Interviewer: The target is a DUF2845 domain-containing protein from Gammaproteobacteria: MMKTTLLAALLLLASLAQASSTLRCGSELISLGDSAWEVLRKCGEPVNQSQLGLKLQRDEYGLRYDVGVEEWIYGPRNGMYHILRFEGGRLRDIRSERNL

The starting antibody Fv, with heavy (HC) and light (LC) chains each numbered sequentially, is: VH: EVQLVQSGAEVKKPGESLKISCKGSGYTFTNYLIGWVRQMPGKGLEWMGIIYFAEGFLRYSPSFQGQVTISADKSITTAYLQWSSLKASDTAMYYCARRPITIDDPSKWLWGQGTLVTVSS VL: DIVMTQTPLSSPVTLGQPASISCRSSQSLVFSESKNLLSWLQQRPGQPPRLLIYEASNRASGVPDRFSGSGAGTDFTLKISRVEAEDVGVYYCMQSRELPVTFGGGTKVEIK

This is the structural model for those sequences.
């Protein structure tokens, strides 16, 4: 009885946990750390771009500074949207979701 | 065929504002990036910045950040370069250039004819 | 910023003889496994720049086959196999691998 609810929870977690370190755009591959310029050149125009605000960061010497955070959405492709988060103009996170 | 047509030559005085234009025709304008390049008299080429008409991408060269404003109006397929207060050192030829957004479309730059800006007392 | 170093500054050439122009970048211009985002531009006297070569080695439409580009990574060469009078002008290399876009200092080709 409780085993069916655990299986459903695992399936929900699997569908929500579609994060990756790369994304293929046609014949090109983007990776975490890529610049927004590079992503634009490889993947073309996103269907949505949003400015999400500022994020506090530290350099290797402990100095604090703010970087801009933006989100680009690609898709749908085969029912999937790809949500890219940039911090300081660099790709930080790639998620894939069936619905936004 | 495909053309970038820039606005005509300008003669201005220091302190005046100016907005020059680059109008594209003969292609799907929103699939291209527009860059601006300065060439001072007798000098080489200097990249100023680049804009994507879908309002999602605007980047300046560090040397020109805060010195000029790059903008676009996709409804009339036109990019702009603008100064709020011209200096004599802004005397130069200004080119716009376009290229496709993606790398899978070959990286081909097309150049406008140039706009000569002269700033003198 | 990627620094583009172009040599020679001036290339006086006898009509019908070859010319060779070198361009060096401070960082690799490799964008994908086979693509180097290096272009060569020609600027004839009194004219806007014109694309000659894109992606290091591909001739643009309408460019004569006496123009050829080669190189990869950080070292690139433009060659004119037989210089003609119409080839007089200034030649620039241009990288678009990263922003800001940067240019070589230019090479003036002229008939001696």
């Amino acid at each position: 009885m409780m085993k069916t609810t655990l299986l459903a929870a695992l399936l929900l977690l699997a569908s929500l946990a579609q994060a990756s370190s790369t994304l293929r755009c046609g014949s090109e591959l983007i990776s975490l750390g890529d610049s927004a310029w590079e992503v634009l050149r490889k993947c073309g125009e996103p269907v949505n771009q949003s400015q999400l605000g500022l994020k506090l960061q530290r350099d290797e010497y402990g100095l604090r500074y703010d970087v801009g955070v933006e989100e680009w959405i690609y898709g749908p492709r085969n029912g999937m949207y790809h949500i890219l988060r940039f911090e300081g103009g660099r790709l930080r996170d790639i998620r894939s979701e069936r619905n936004l | 065929e495909v053309q970038l047509v820039q606005s005509g030559a300008e003669v201005k005085k220091p302190g005046e504002s100016l907005k020059i234009s680059c109008k594209g025709s003969g292609y799907t304008f929103t699939n291209y990036l527009i860059g601006w390049v300065r060439q001072m008299p007798g000098k080489g080429l200097e990249w100023m910045g680049i804009i994507y008409f879908a309002e999602g991408f605007l980047r300046y060269s560090p040397s020109f950040q805060g010195q000029v404003t790059i903008s676009a109006d996709k409804s009339i397929t036109t990019a702009y370069l603008q100064w709020s207060s011209l200096k004599a050192s802004d005397t130069a030829m200004y080119y716009c250039a376009r290229r496709p957004i993606t790398i899978d479309d070959p990286s081909k730059w097309l150049w406008g004819q140039g706009t000569l800006v002269t700033v003198s007392s | 910023d990627i620094v583009m170093t172009q040599t020679p500054l001036s290339s006086p050439v006898t009509l019908g003889q070859p010319a060779s122009i070198s361009c060096r970048s401070s960082q690799s211009l490799v964008f994908s496994e086979s693509k180097n985002l290096l272009s060569w531009l020609q600027q004839r006297p009194g004219q806007p720049p014109r694309l000659l070569i894109y992606e290091a080695s591909n001739r643009a439409s309408g460019v004569p086959d006496r123009f050829s580009g080669s190189g990869a990574g950080t070292d690139f060469t433009l060659k004119i196999s037989r210089v003609e009078a119409e080839d007089v002008g200034v030649y620039y290399c241009m990288q678009s691998r990263e922003l800001p876009v940067t240019f070589g200092g230019g090479t003036k080709v002229e008939i001696k």

Designer: All structures and outcomes here are computed predictions, untested by experiment.

Interviewer: Should I expect LC Ser96Asp to boost binding?

Designer: Yes, a large boost is predicted. Either residue at this CDR-L3 position hydrogen-bonds through its backbone to target Trp37 and Arg41, so the contacts alone don't explain the gain. A negative charge near that arginine plausibly helps. This variant becomes the parent.

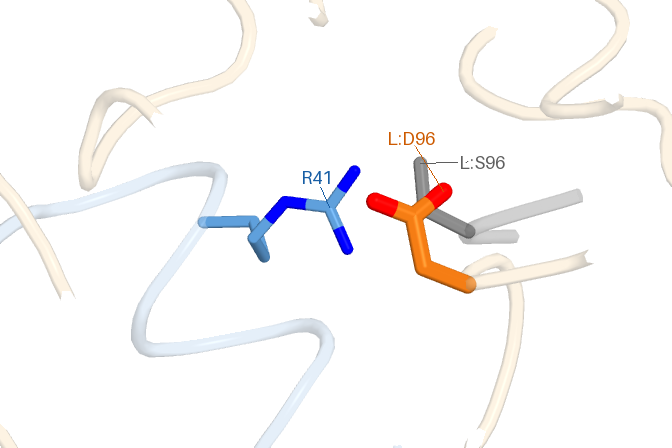
LC Ser96Asp beside target Arg41, with the old side chain gray, the new one orange and the target blue. Dashes in these pictures mark polar contacts in a single prediction; only those that persist from model to model count as bonds in the text.

Interviewer: Judge the HC Thr102Asp variant: does binding drop?

Designer: Yes, it is predicted to drop. The CDR-H3 threonine grazes target Leu40, Arg41 and Gly44, while aspartate brushes only Arg41. It forms no salt bridge, so it may shed water for little in return. The parent stays.

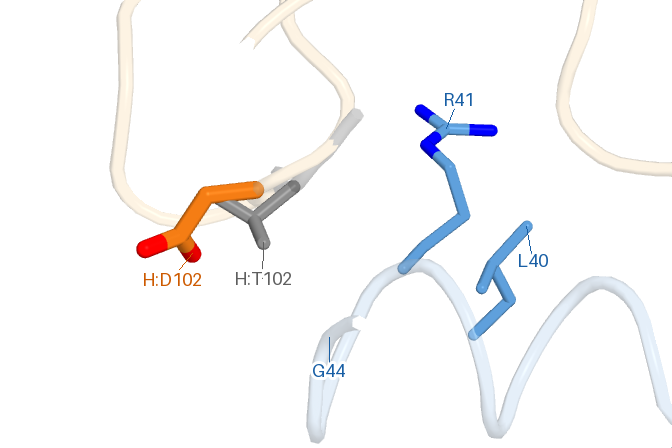
HC Thr102Asp with target Leu40, Arg41 and Gly44.

Interviewer: If HC Phe53Pro/Ala54Ser were made, would it lose grip on the target?

Designer: No, its modelled grip stays about the same. In CDR-H2, position 53 has no lasting target contact before or after, and position 54 only skims target Glu45. Little changes at the interface, and the pair is not kept.

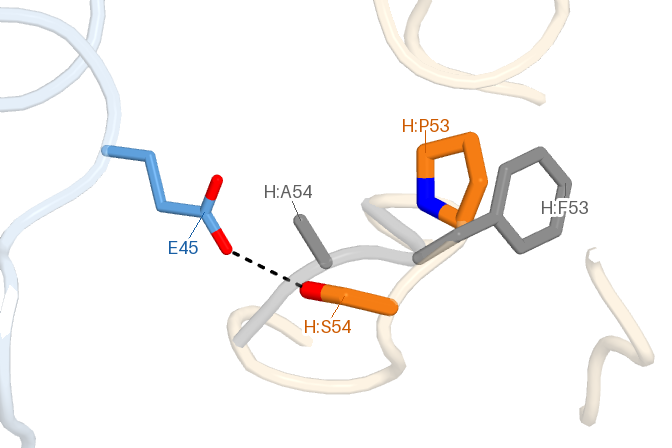
HC Phe53Pro/Ala54Ser with target Glu45.

Interviewer: For binding, is HC Arg99Asp an upgrade or a downgrade?

Designer: A large predicted downgrade. This CDR-H3 arginine lies against target Arg41, positive beside positive, so reversing the charge looks attractive. Yet the variant cannot be placed reliably on the target, leaving no new contacts to interpret. One possibility is that another acid is unwelcome where LC Asp96 already sits by Arg41.

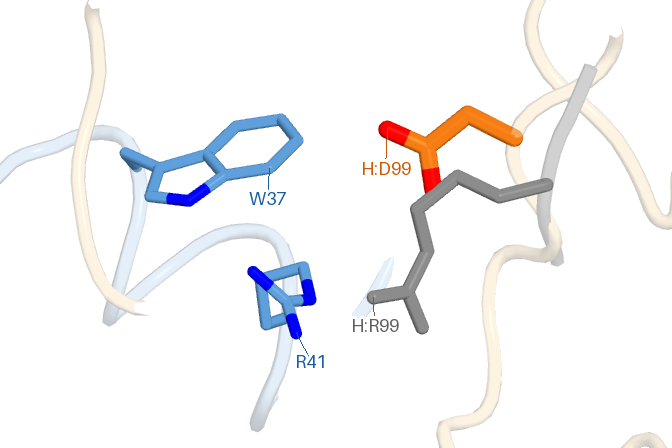
HC Arg99Asp laid onto the parent's pose, with target Trp37 and Arg41.

Interviewer: Is HC Phe57Arg an upgrade?

Designer: No, a steep downgrade in predicted binding. The CDR-H2 phenylalanine nestles against target Ala36, Trp37, Leu40 and Trp72, whereas with arginine no dependable binding arrangement emerges. That hydrophobic patch probably suits an aromatic ring far better than a charged group.

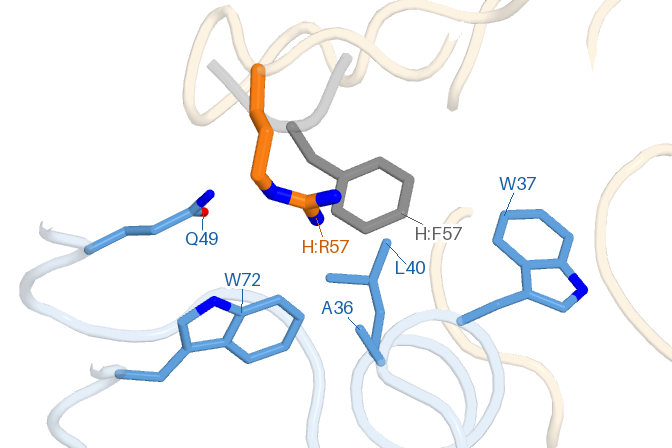
HC Phe57Arg laid onto the parent's pose, with target Ala36, Trp37, Leu40, Gln49 and Trp72.

Interviewer: Should I expect LC Leu99His to strengthen binding?

Designer: No, expect a sharp decline. Both side chains at this CDR-L3 position rest against target Trp37, and LC Arg97 even gains a backbone hydrogen bond to it. The contacts don't account for the loss, though polar histidine may be a poorer partner for the tryptophan ring than leucine.

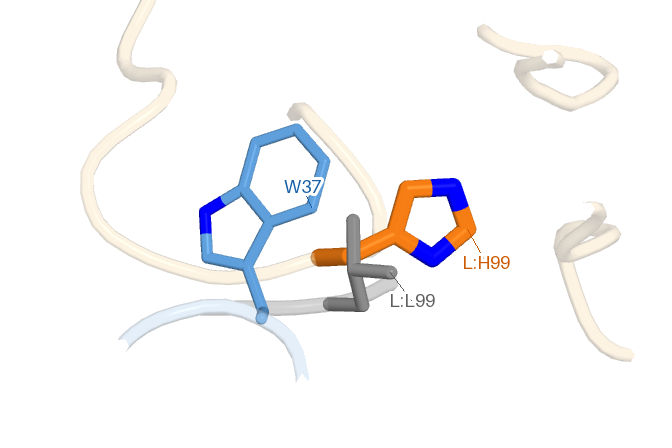
LC Leu99His with target Trp37.

Interviewer: Judge HC Tyr52Ser: does binding fall?

Designer: No, predicted binding climbs. The CDR-H2 tyrosine presses against target Glu45 and hydrogen-bonds to it, and serine keeps a hydrogen bond with much less bulk. HC Leu33, Glu55 and Ile101 gain packing against target Leu40, Val47 and Glu45, respectively, suggesting that the smaller residue lets the surfaces settle closer. This is the new parent.

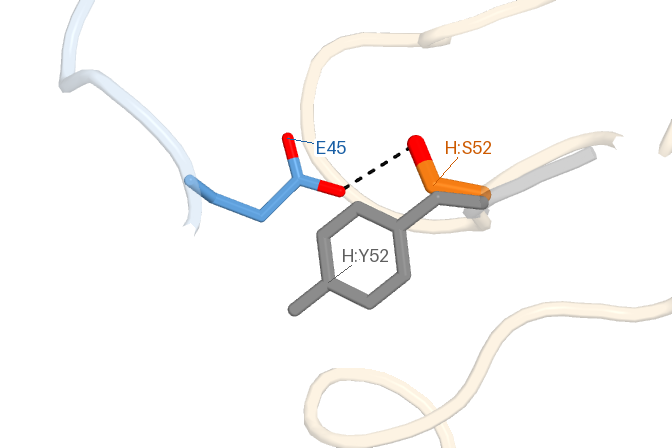
HC Tyr52Ser with target Glu45.

Interviewer: Would an LC Phe31Lys variant lose its grip?

Designer: Yes, its grip is expected to loosen greatly. The CDR-L1 phenylalanine lies across target Glu38, Arg41 and Lys42, while the lysine variant has no trustworthy placement. Those charged target residues have hydrocarbon stems that a ring can cover. Lysine likely gives up that broad packing and brings positive charge near two basic residues.

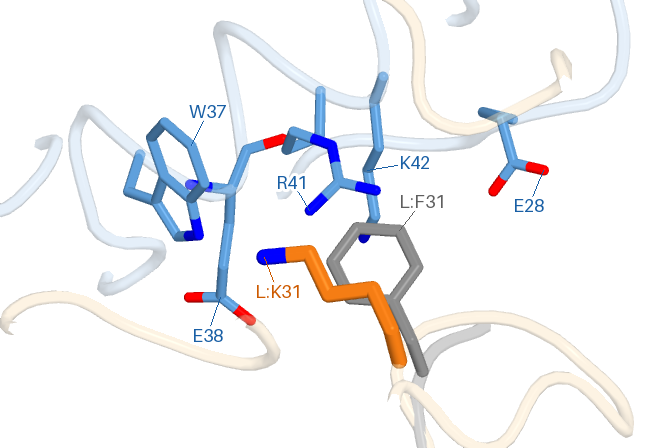
LC Phe31Lys laid onto the parent's pose, with target Glu28, Trp37, Glu38, Arg41 and Lys42.

Interviewer: Is HC Arg59Lys/LC Leu99Val an upgrade or a downgrade?

Designer: A major downgrade, as modelled. HC position 59, in CDR-H2, loses its salt bridge to target Glu70, and lysine finds no stable partner. LC position 99 leaves target Trp37 for a hydrogen bond between its backbone and that of target Gln51. The binder shifts, losing other packing against target Leu40, Arg41 and Val47. Both substitutions look conservative, and either could be responsible.

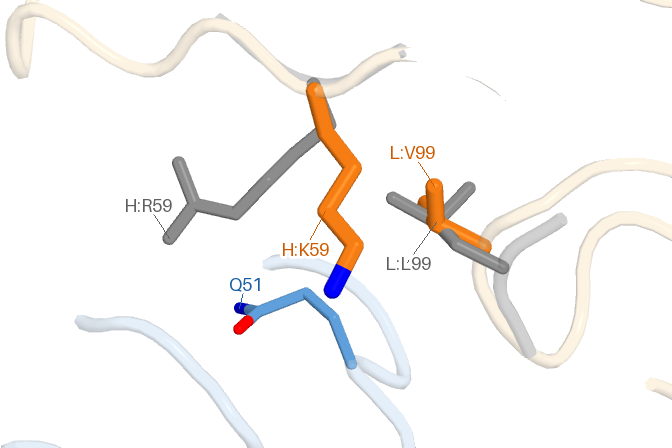
HC Arg59Lys/LC Leu99Val with target Gln51, the parent laid onto the new pose.

Interviewer: Is HC Ile101Thr/LC Ser32Arg an upgrade?

Designer: No, predicted binding is far weaker. In CDR-H3, threonine still meets target Leu40 but lacks isoleucine's packing against Glu45 and its backbone hydrogen bond to Arg41. In CDR-L1, arginine replaces serine's hydrogen bond to target Glu28 with packing and a salt bridge. Meanwhile HC Asp104 comes close to that same acid, and HC Glu55 leaves target Val47. The blame can't be divided, but a new salt bridge evidently guarantees nothing.

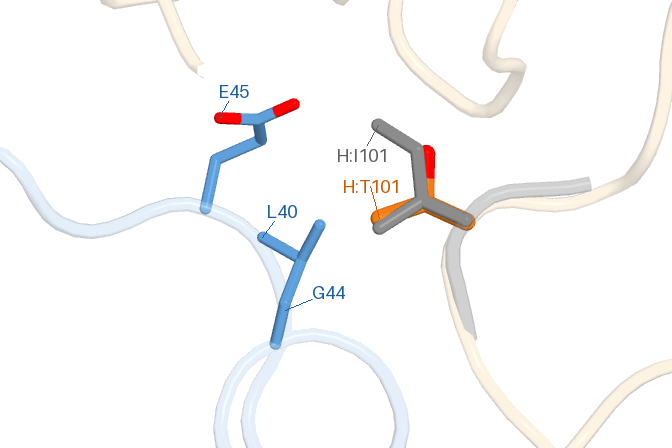
HC Ile101Thr with target Leu40, Gly44 and Glu45.

Interviewer: Should I expect a boost from HC Glu55Gly?

Designer: No, expect essentially no change. The CDR-H2 glutamate leans on target Val47 and Gln49, while glycine makes no persistent contact, and HC Ile103 also loses packing against target Arg41. Those contacts may be worth little, or glycine's flexibility may compensate. The parent keeps glutamate.

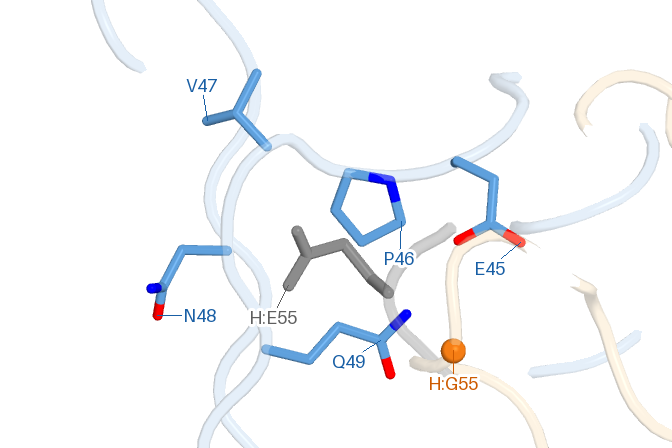
HC Glu55Gly with the target stretch from Glu45 to Gln49.

Interviewer: Judge the HC Arg99Thr variant: does binding drop?

Designer: No, it holds steady in the prediction. Threonine only brushes target Arg41 and removes the like-charge pairing, while LC Asp96 trades its backbone hydrogen bond to Arg41 for a salt bridge. Arginine stays in the parent but seems dispensable, so the trouble with aspartate here probably came from the acid itself.

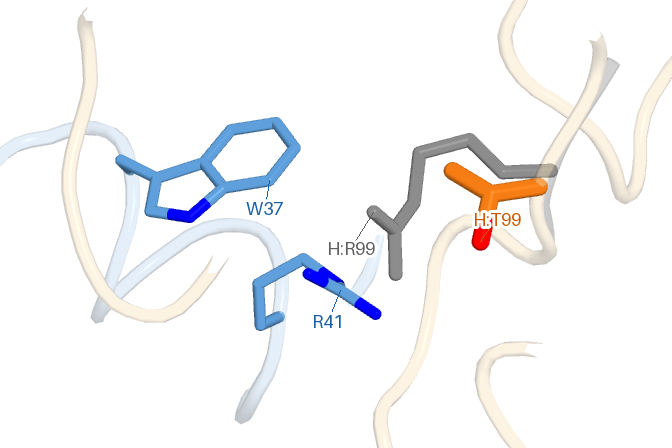
HC Arg99Thr with target Trp37 and Arg41.

Interviewer: If LC Phe31Trp were made, would its grip loosen?

Designer: No, its computed grip is about the same. Tryptophan covers target Glu38, Arg41 and Lys42 as phenylalanine does. It adds packing and a hydrogen bond with target Glu28, but LC Ser32 loses its own bond there. Set beside the lysine result, this suggests that an aromatic face is what matters. Phenylalanine stays.

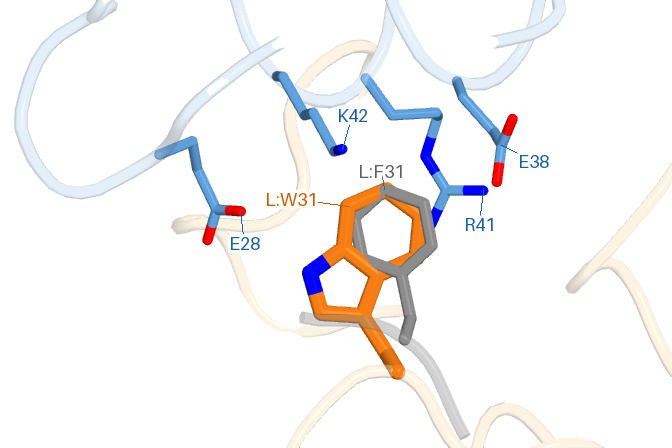
LC Phe31Trp with target Glu28, Glu38, Arg41 and Lys42.

Interviewer: For binding, is HC Glu55Asp an upgrade or a downgrade?

Designer: A large downgrade is predicted. Aspartate gives up the packing against target Val47 and Gln49 and merely skims Glu45 and Gln49. Lost packing can't be the whole reason, since glycine is tolerated. Perhaps the shorter side chain holds its charge too near target Glu45, or favors a different loop shape.

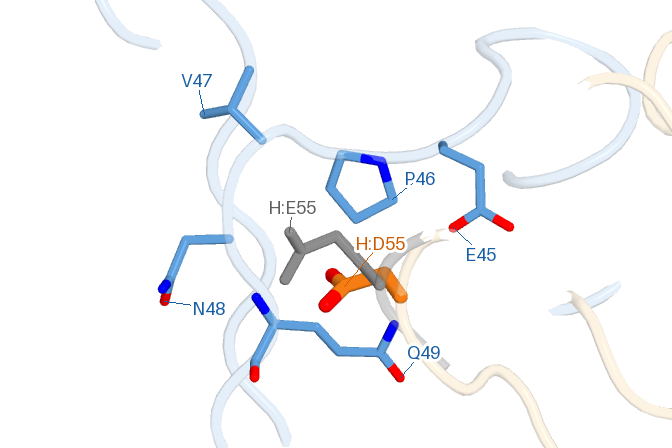
HC Glu55Asp with target residues Glu45 through Gln49.

Interviewer: Is HC Phe53Pro/Gly56Arg an upgrade?

Designer: Yes, a predicted upgrade, and it becomes the parent. Neither original CDR-H2 residue has a lasting target contact. HC Arg56 now runs along target Glu45 through Gln49, hydrogen-bonding to the backbone of Pro46 and, through its own backbone, to Glu45. HC Pro53 only grazes Glu45.

The neighbors adjust too: HC Ser52 gains packing against target Glu45, HC Ala54 swaps its touch there for a backbone hydrogen bond, HC Ile101 moves from Glu45 to Gly44, and HC Glu55 leaves Val47. Arginine makes the conspicuous contacts, but proline may shape the loop, so credit belongs to the pair.

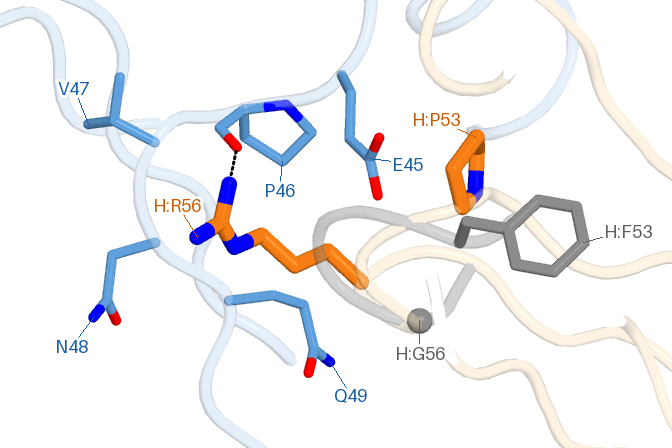
HC Phe53Pro/Gly56Arg with target Glu45, Pro46, Val47, Asn48 and Gln49.

Interviewer: Should I expect HC Leu33Ile to boost binding?

Designer: No, expect about the same. The CDR-H1 leucine touches target Trp37 and Leu40, while isoleucine reaches only Trp37, and LC Arg97 loses its backbone hydrogen bond to that tryptophan. Hydrophobic contact with the ring may be enough here. The parent is unchanged.

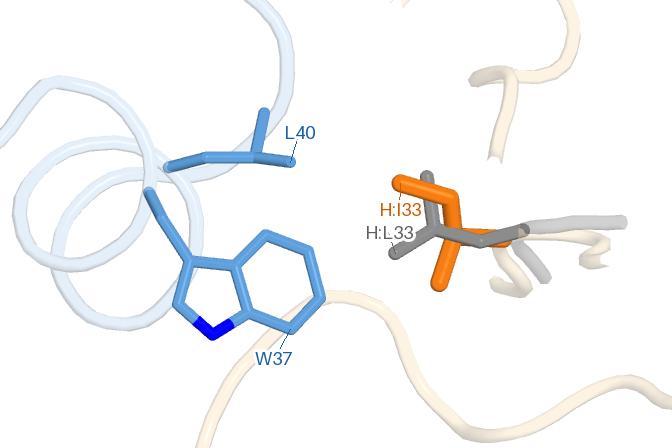
HC Leu33Ile with target Trp37 and Leu40.

Interviewer: Judge LC Arg97Tyr: does binding weaken?

Designer: No, modelled binding holds steady. This CDR-L3 position loses its salt bridge to target Glu38, keeps its backbone hydrogen bond to Trp37 and adds one to Arg41, as HC Ile101 loses its own to Arg41. The salt bridge appears replaceable, though tyrosine is not carried forward.

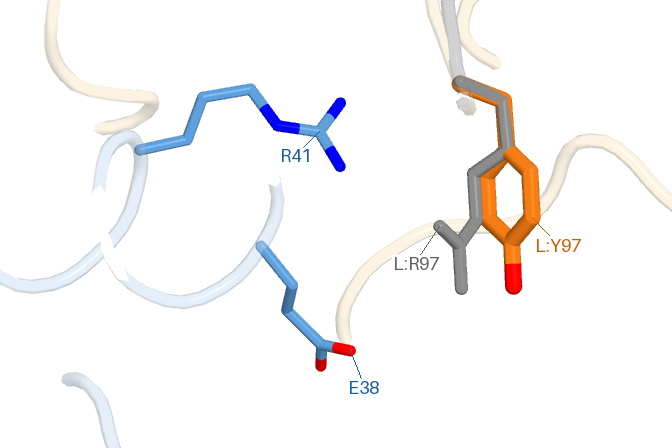
LC Arg97Tyr with target Glu38 and Arg41.

Interviewer: Would an LC Ser32His variant lose grip on the target?

Designer: No, its predicted grip is much the same. Histidine preserves serine's hydrogen bond to target Glu28 and adds packing there. However, the HC Ile101 backbone bond to target Arg41 and the LC Arg97 salt bridge to target Glu38 disappear, possibly cancelling any benefit. Serine stays.

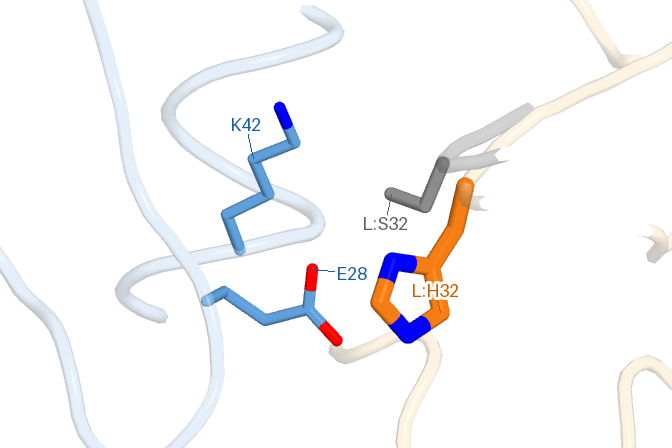
LC Ser32His with target Glu28 and Lys42.

Interviewer: Which design comes out best overall?

Designer: The one carrying LC Ser96Asp and HC Tyr52Ser/Phe53Pro/Gly56Arg. Its interface is confidently modelled, and it is predicted to bind far better than the start: VH: EVQLVQSGAEVKKPGESLKISCKGSGYTFTNYLIGWVRQMPGKGLEWMGIISPAERFLRYSPSFQGQVTISADKSITTAYLQWSSLKASDTAMYYCARRPITIDDPSKWLWGQGTLVTVSS VL: DIVMTQTPLSSPVTLGQPASISCRSSQSLVFSESKNLLSWLQQRPGQPPRLLIYEASNRASGVPDRFSGSGAGTDFTLKISRVEAEDVGVYYCMQDRELPVTFGGGTKVEIK

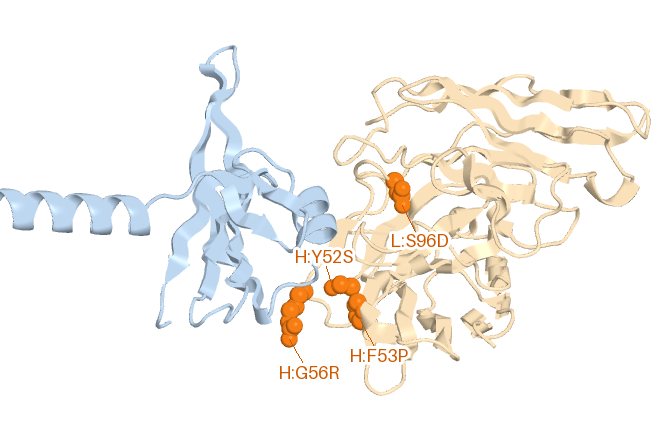
The whole final complex, target pale blue and binder pale orange, with side chains that differ from the start as orange spheres.

Interviewer: What does this target want from a binder?

Designer: The predictions favor hydrophobic cover around target Trp37 and Leu40, supplied by aromatic HC Phe57 and aliphatic HC Leu33, Ile50 and Ile101, together with LC Leu99. Around target Arg41, they favor an aromatic ring at LC 31 and aspartate at LC 96, with HC Ile101 and Ile103 offering backbone hydrogen bonds. Along target Glu45 to Gln49, they favor a small hydrogen-bonding residue at HC 52 and the pairing of HC Pro53 with Arg56. The HC Arg59 salt bridge to target Glu70 seems prudent to keep, though no variant isolates it.

They tolerate some change at HC 33, 55 and 99 and at LC 32 and 97. They disfavor positive charges in place of the rings at HC 57 and LC 31, histidine at LC 99, and aspartate at HC 55, 99 or 102, even where a nearby target arginine seems to invite an acid.